# Minibinder variants against ribonuclease P protein component

The target was the ribonuclease P protein component from Prosthecochloris.

Target sequence: MENSCRNTLRKDEILRGRKVVSELFDSGSSIKGEFLRIVFASLSLDGLSCRRGNTLVLFVVGKKNVPSAVDRNRIKRLMREAYRHEKCVAVNCAEHLGQHDGRALCIALIYTGRSRSKVQADRFRKEVRRLLEAVRQQIS

Starting binder sequence: QSEELIDGLEDVLAVAEDDPELIKDVIFAGLRGMRRKAKNSEEKDLLDEFRKELEASGSSGYISMARKILKLLQ

A model of the two together, with the target as the first chain:
């Protein structure tokens, strides 16, 4: 049976909620890339689903950096597509952290590039993979 | 040092602007995290002043005040 982690990003894999997002930015670690930054933490969450390897992700494009809503939505879509294709690296990180105790690897991917970026999907995918691999090295 | 602080504040503001329900909690949580990681007492004092000004401004002005302070840091 085929694992669909590379082709889907379901709503229950999206990091949301005031408490958990606040905790991510309170206690999380950060790694800076060329045009993305990743903030991450292993967090204990009430009611966590164990079906998906316990990884949760948030995609952020700030209004100051990218004033156009159309451009922000395009960049978020590129980030989401890139993460979806590299999701197995994030799942591997979460498995290394010992998911059996109700923890999730919580991630914020933040766009830090230019407001009128012409960066294509393959560069987004490479950057996301590199950042996720850096997270794996840091938690090893 | 100031660059890491500026980056941290920009990240927090980006999240707050993207999801208004998160404004207060994410901004203050981010300030707590940055304070914990600050390298020296001068950075901690700056973050304490920043937090106090945000607390004094009330909930309606958090993003505007944070942006003003961020501009001054740059």
């Amino acid at each position: 049976m085929e694992n669909s982690c590379r082709n889907t990003l379901r709503k229950d894999e999206i990091l949301r909620g005031r408490k958990v997002v606040s905790e991510l930015f309170d206690s999380g670690s950060s790694i800076k890339g060329e045009f993305l930054r990743i903030v991450f933490a292993s967090l204990s969450l009430d009611g966590l689903s164990c079906r998906r390897g316990n990884t949760l992700v948030l995609f952020v494009v700030g209004k100051k950096n990218v004033p156009s809503a159309v451009d922000r939505n395009r960049i978020k879509r590129l980030m989401r597509e890139a993460y979806r294709h590299e999701k197995c690296v994030a799942v591997n990180c979460a498995e290394h952290l010992g998911q059996h105790d109700g923890r999730a690897l919580c991630i914020a991917l933040i766009y830090t590039g230019r407001s009128r970026s012409k960066v294509q999907a393959d560069r987004f995918r490479k950057e996301v993979r590199r950042l996720l691999e850096a997270v794996r090295q840091q938690i090893s | 040092q100031s660059e890491e602080l500026i980056d941290g504040l920009e990240d927090v503001l980006a999240v707050a602007e993207d999801d208004p329900e998160l404004i207060k909690d994410v901004i203050f949580a981010g300030l707590r995290g940055m304070r914990r990681k600050a390298k020296n007492s001068e950075e901690k004092d700056l973050l304490d002043e920043f937090r106090k000004e945000l607390e004094a401004s009330g909930s309606s002005g958090y993003i505007s005040m944070a942006r003003k302070i961020l501009k001054l840091l740059q």

All structures and binding outcomes described here were computed, not measured.

## A14I and R36Y

The A14I/R36Y variant was predicted to perform far worse than the starting design, which served as the first baseline. Binder A14, in helix 1, had lightly touched target V60 and G62. Binder R36, in helix 2, had formed a salt bridge with target D26 and a hydrogen bond to its backbone. The variant could not be placed reliably on the target. Crowding by isoleucine and loss of the arginine's charge were both plausible causes, but their effects could not be separated.

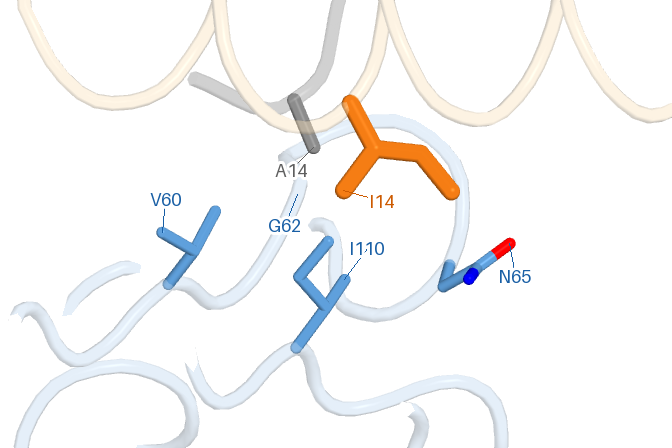
Binder mutation A14I, with the old side chain in gray, the new one in orange, and target V60, G62, N65 and I110 in blue. In every panel, a dashed line is a polar contact in that particular model; the text counts only contacts that most of the models share.

## R32V

The binding prediction for R32V was a large loss. Binder R32, in helix 2, had rested against target D26 and formed a salt bridge with it. With valine there, no dependable model of the complex emerged. Valine is short, uncharged and less suited to a helix than arginine, so it may have cost both the ion pair and some helical stability.

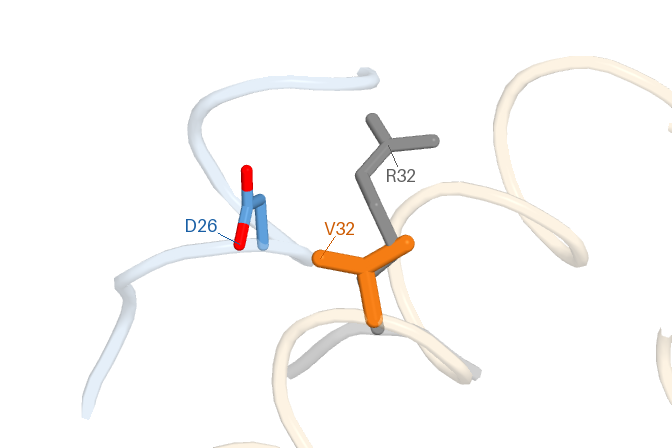
Binder mutation R32V beside target D26.

## D19H

Introducing D19H improved predicted binding, and this variant became the baseline. Binder D19, in the loop after helix 1, had made no lasting contact with the target. Histidine lay against target L58 and hydrogen-bonded to the backbone of target F59. The neighbouring binder D18 also gained contacts with target V60 and V61, including a hydrogen bond to the V61 backbone. An imidazole ring offers both a flat face and polar nitrogens, which probably suited a site where a hydrophobic side chain adjoined exposed backbone.

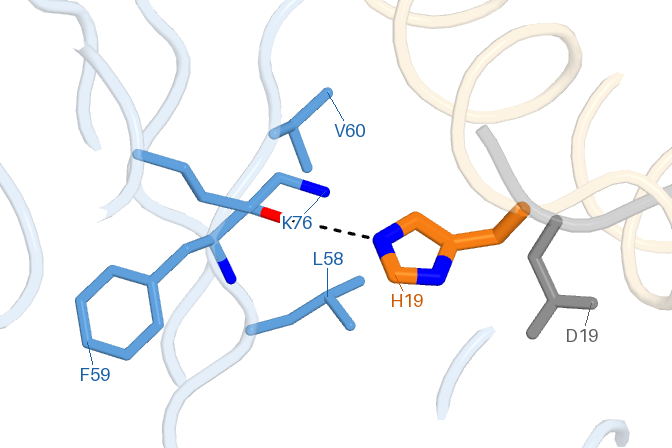
Binder mutation D19H among target L58, F59, V60 and K76.

## D25A

The predicted affinity of the D25A variant came out behind that of the baseline. Binder D25, in helix 2, had leaned on target R18, and alanine kept that contact, so the contacts alone did not explain the decline. Aspartate had formed a salt bridge with this arginine in the starting design, and a looser attraction may have persisted until alanine removed the charge.

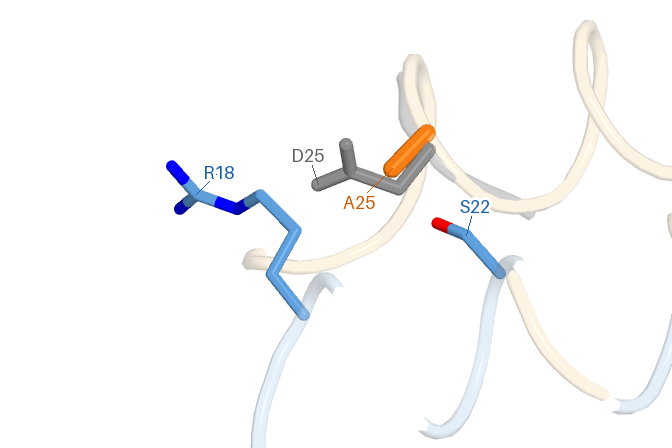
Binder mutation D25A with target R18 and S22.

## E17Q

In the calculations, the E17Q variant performed far worse than the baseline. Binder E17, in helix 1, had lain against target K63 and hydrogen-bonded to its backbone. Glutamine preserved these interactions and added a hydrogen bond to the backbone of target K64, leaving no evident cause among the contacts. One possibility was that the negative charge mattered near these lysines even without a direct salt bridge.

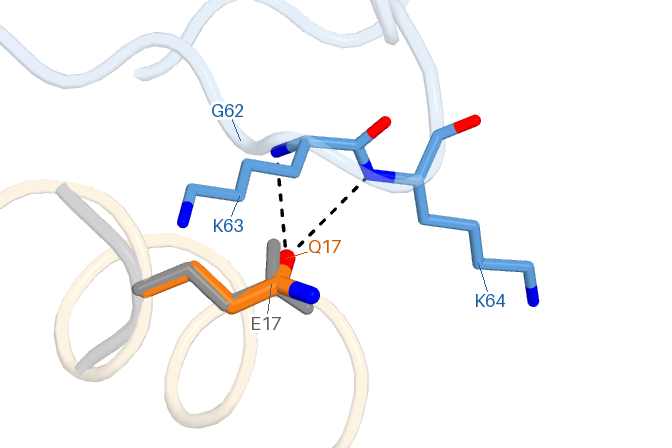
Binder mutation E17Q alongside target G62, K63 and K64.

## D11P and A14G

The computed outcome for D11P with A14G was a large loss of binding. In helix 1, binder D11 had formed a salt bridge with target R37 and touched target I110, whereas proline only rested against R37. Glycine at binder position 14 stayed in faint contact with target V60 and G62 but no longer reached I110. A new contact between binder V12 and target F25 did not compensate. Both proline and glycine tend to destabilize helices, which may have compounded the loss of the salt bridge, although neither mutation was tested alone.

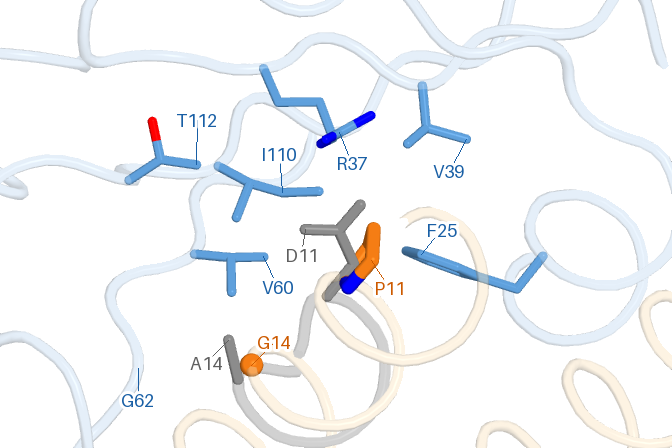
Binder mutations D11P and A14G near target F25, R37, V60, G62 and I110.

## E10N

Introducing E10N produced no appreciable shift in predicted binding, and the baseline was kept. Binder E10, in helix 1, had paired with target K64 in the starting design but had no stable partner in the baseline. Asparagine merely grazed that lysine. The position appeared peripheral, which would explain why its charge was dispensable.

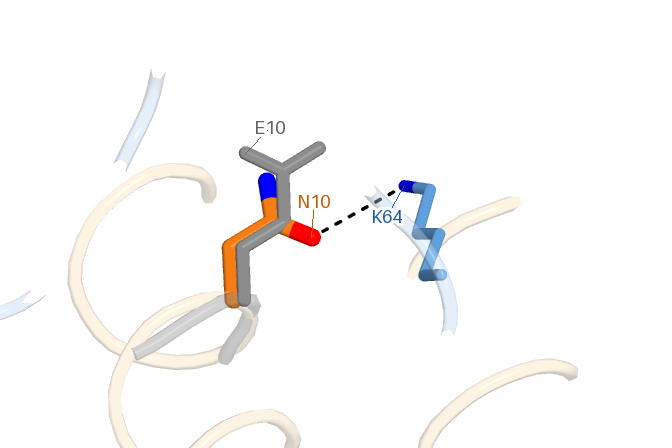
Binder mutation E10N beside target K64.

## A29E

The modelled affinity of the A29E variant fell far behind that of the baseline. Binder A29, in helix 2, had fitted against target S22 and D26, and the variant had no trustworthy bound arrangement. Glutamate probably needed more room than this close approach allowed, and it would also have brought a negative charge next to the target's aspartate.

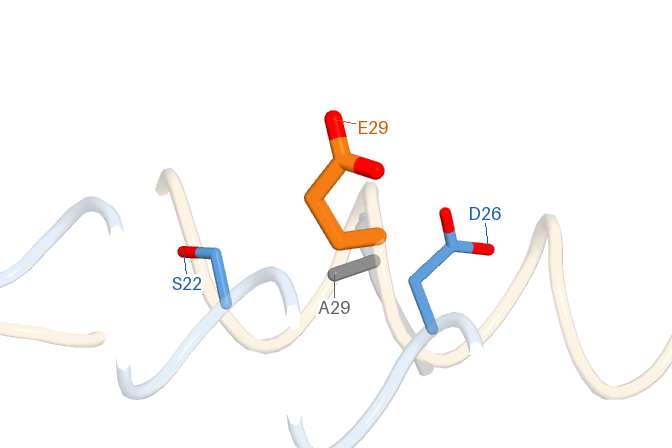
Binder mutation A29E facing target S22 and D26.

## L22Y

The L22Y variant was predicted to perform better than the baseline and replaced it, carrying D19H forward. Binder L22, in the loop before helix 2, had contacted target R18 and V21. Tyrosine retained these partners, extended to target G17 and hydrogen-bonded to its backbone. As with histidine at binder position 19, the benefit seemed to come from a ring that could cover surface while offering a polar group to the target's main chain.

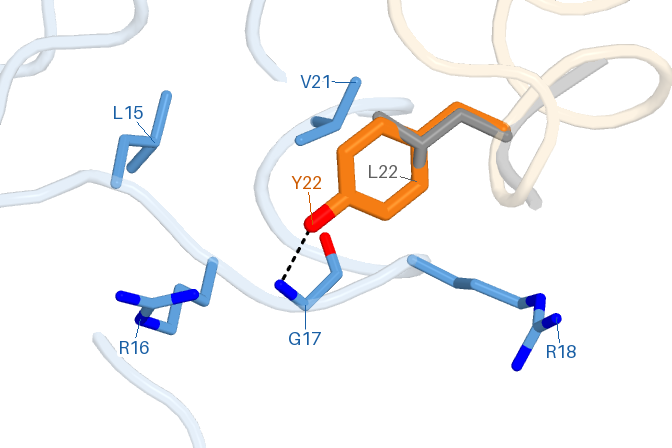
Binder mutation L22Y among target L15, R16, G17, R18 and V21.

## E10N and V26A

The binding prediction for E10N with V26A was a gain, and both mutations joined the baseline. Binder position 10 exchanged a glancing contact with target R37 for one with target K64. In helix 2, binder V26 had pressed against target F25, which alanine only brushed. Elsewhere, binder L13, E17 and D25 gained contacts with target K64, G62 and S22, respectively.

The smaller, helix-favoring alanine may have let the binder settle more closely. The earlier neutral result for E10N pointed toward V26A as the cause, but that test used a different baseline, and a joint effect remained possible.

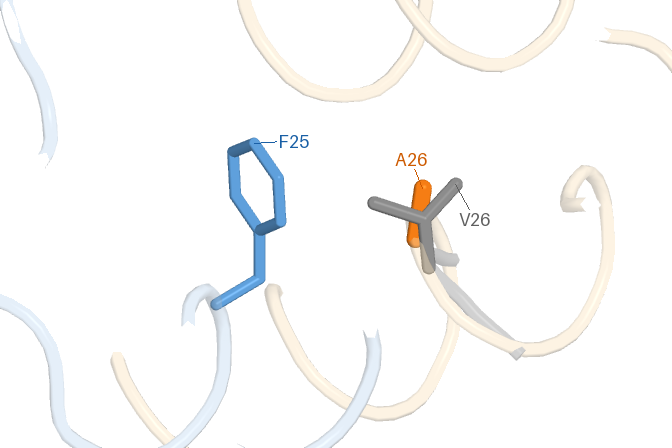
Binder mutation V26A beside target F25.

## D18W

Introducing D18W brought a steep decline in predicted binding. Binder D18, at the end of helix 1, had nestled against target V60 and V61, hydrogen-bonded to the V61 backbone and formed a salt bridge with target K76. The variant's position on the target was too uncertain to interpret. Tryptophan could not reproduce the charge pairing and was probably too bulky for the site.

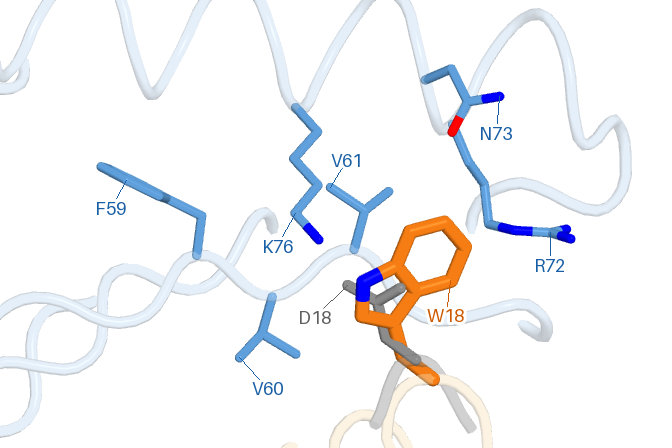
Binder mutation D18W among target F59, V60, V61, R72, N73 and K76.

## D25G

Set against the baseline, the D25G variant came out behind in computed affinity. Binder D25 had contacted target R18 and S22, whereas glycine kept only a marginal contact with S22. Reduced packing and a more flexible helix may both have contributed. Since alanine had also fared worse here, the simplest shared explanation was the loss of an acidic side chain near target R18.

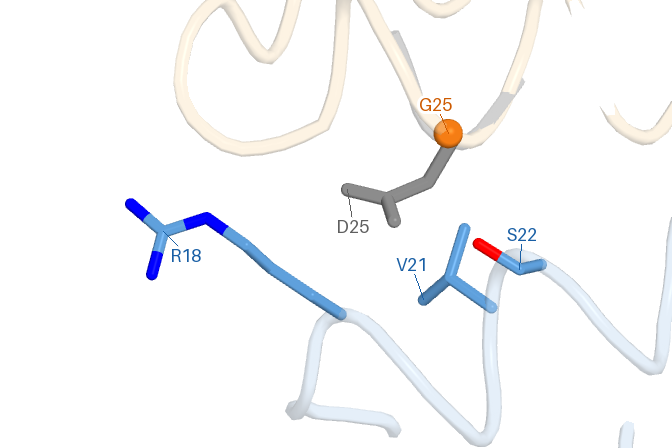
Binder mutation D25G with target R18, V21 and S22.

## D11L

The D11L variant performed worse than the baseline in the predictions. Leucine preserved the packing of binder D11 against target R37 and I110 but could not form its salt bridge with the arginine. Packing between binder D7 and target R37, and between binder E17 and target G62, also disappeared. Leucine suits a helix well, so this result suggested more directly than the proline variant that the charge at position 11 mattered.

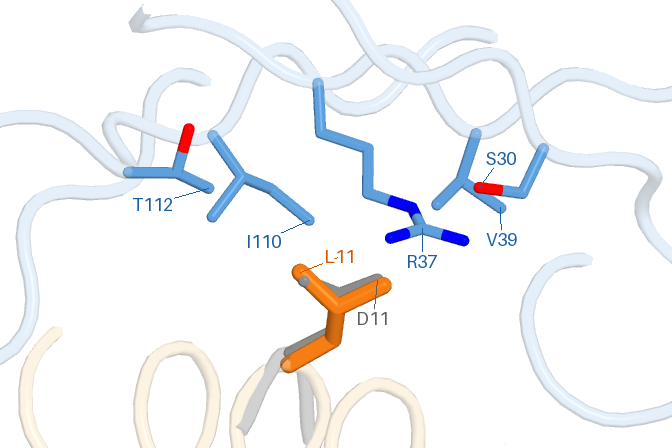
Binder mutation D11L near target S30, R37, V39, I110 and T112.

## H19F and Y22L

The modelled result for H19F with Y22L was a large loss of binding. Binder H19 had engaged target L58 and the F59 backbone, while binder Y22 had covered target G17, R18 and V21 and bonded to the G17 backbone. No convincing complex was obtained for the variant. Both replacements removed side-chain hydrogen-bonding groups from the loop. Leucine at position 22 had been compatible with a defined complex earlier, which cast suspicion on H19F or the combination without settling the matter.

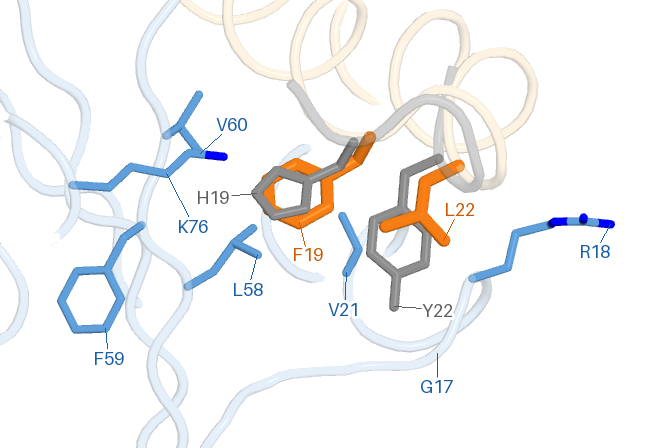
Binder mutations H19F and Y22L with target G17, R18, V21, L58 and F59.

## R36M

Introducing R36M lowered predicted binding. Binder R36 had held target D26 through a salt bridge and a hydrogen bond to its backbone, whereas methionine found no consistent partner. A long, flexible side chain apparently could not substitute for the charged guanidinium group, a reading also compatible with the earlier variant containing R36Y.

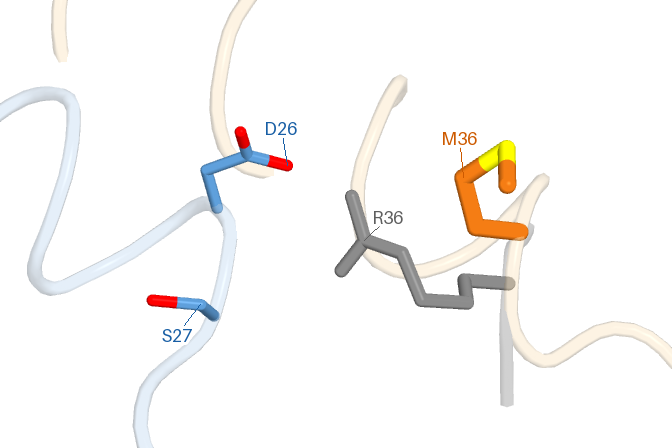
Binder mutation R36M beside target D26 and S27.

## A14E

The expected affinity of the A14E variant came out far behind that of the baseline. Binder A14 had only skimmed target V60, G62 and I110. Glutamate made fuller contact with I110 and hydrogen-bonded to the G62 backbone, and binder V12 reached target F25. However, binder L13 and E17 lost their packing against target K64 and K63, respectively. The larger, charged side chain may have shifted helix 1 away from that target loop, while also being costly to strip of water.

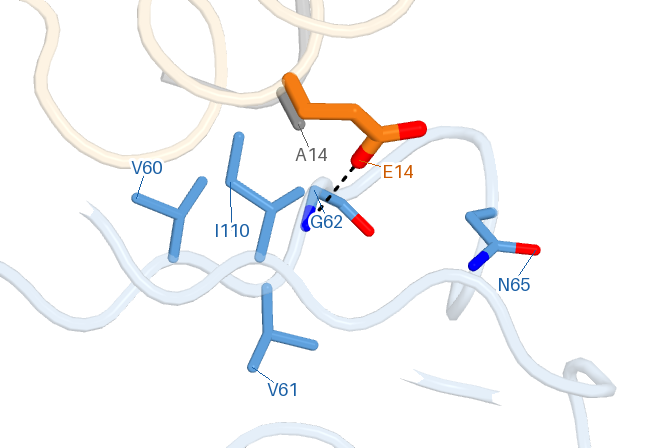
Binder mutation A14E among target V60, V61, G62, N65 and I110.

## The design with E10N, D19H, L22Y and V26A

The best design overall carried E10N, D19H, L22Y and V26A. It was predicted to bind far better than the starting design, and its interface was modelled with confidence.

Final binder sequence: QSEELIDGLNDVLAVAEDHPEYIKDAIFAGLRGMRRKAKNSEEKDLLDEFRKELEASGSSGYISMARKILKLLQ

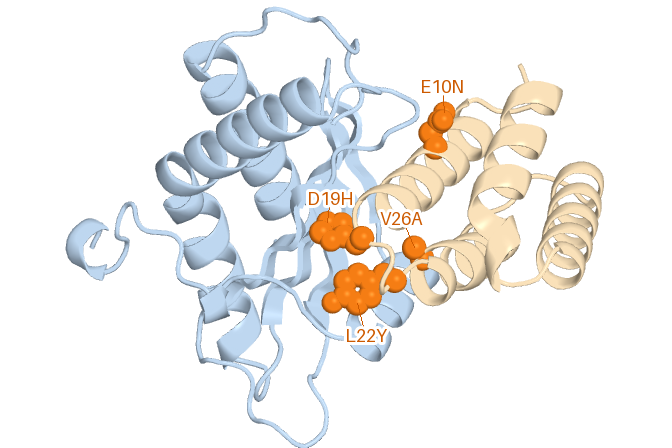
The whole final complex, with the target in pale blue, the binder in pale orange and the side chains that differ from the start as orange spheres.

## What the predictions favored

The predictions favored acidic side chains along binder helix 1, facing basic parts of the target. Binder D7 paired with target K32 and R37, binder D11 with target R37, and binder D18 with target K76, while binder E17 engaged the backbone of target K63 and K64. Binder V15, which like D7 was never varied, supplied hydrophobic contact with target F25 and V60. On helix 2, the preferred residues were aspartate at position 25, near target R18, and arginines at 32 and 36, around target D26.

In the binder's connecting loop, rings with polar groups were favored: H19 and Y22 each combined packing with a hydrogen bond to target backbone. Alanine occupied positions 14, 26 and 29 in the best design, suggesting that small side chains suited these sites, while position 10 tolerated either glutamate or asparagine.

The changes to avoid, according to the predictions, were removing the charge at binder positions 11, 17, 25, 32 or 36, placing tryptophan at 18, and placing glutamate at 14 or 29. Paired mutations also argued against putting proline and glycine into helix 1 and against replacing both loop rings with purely hydrophobic side chains.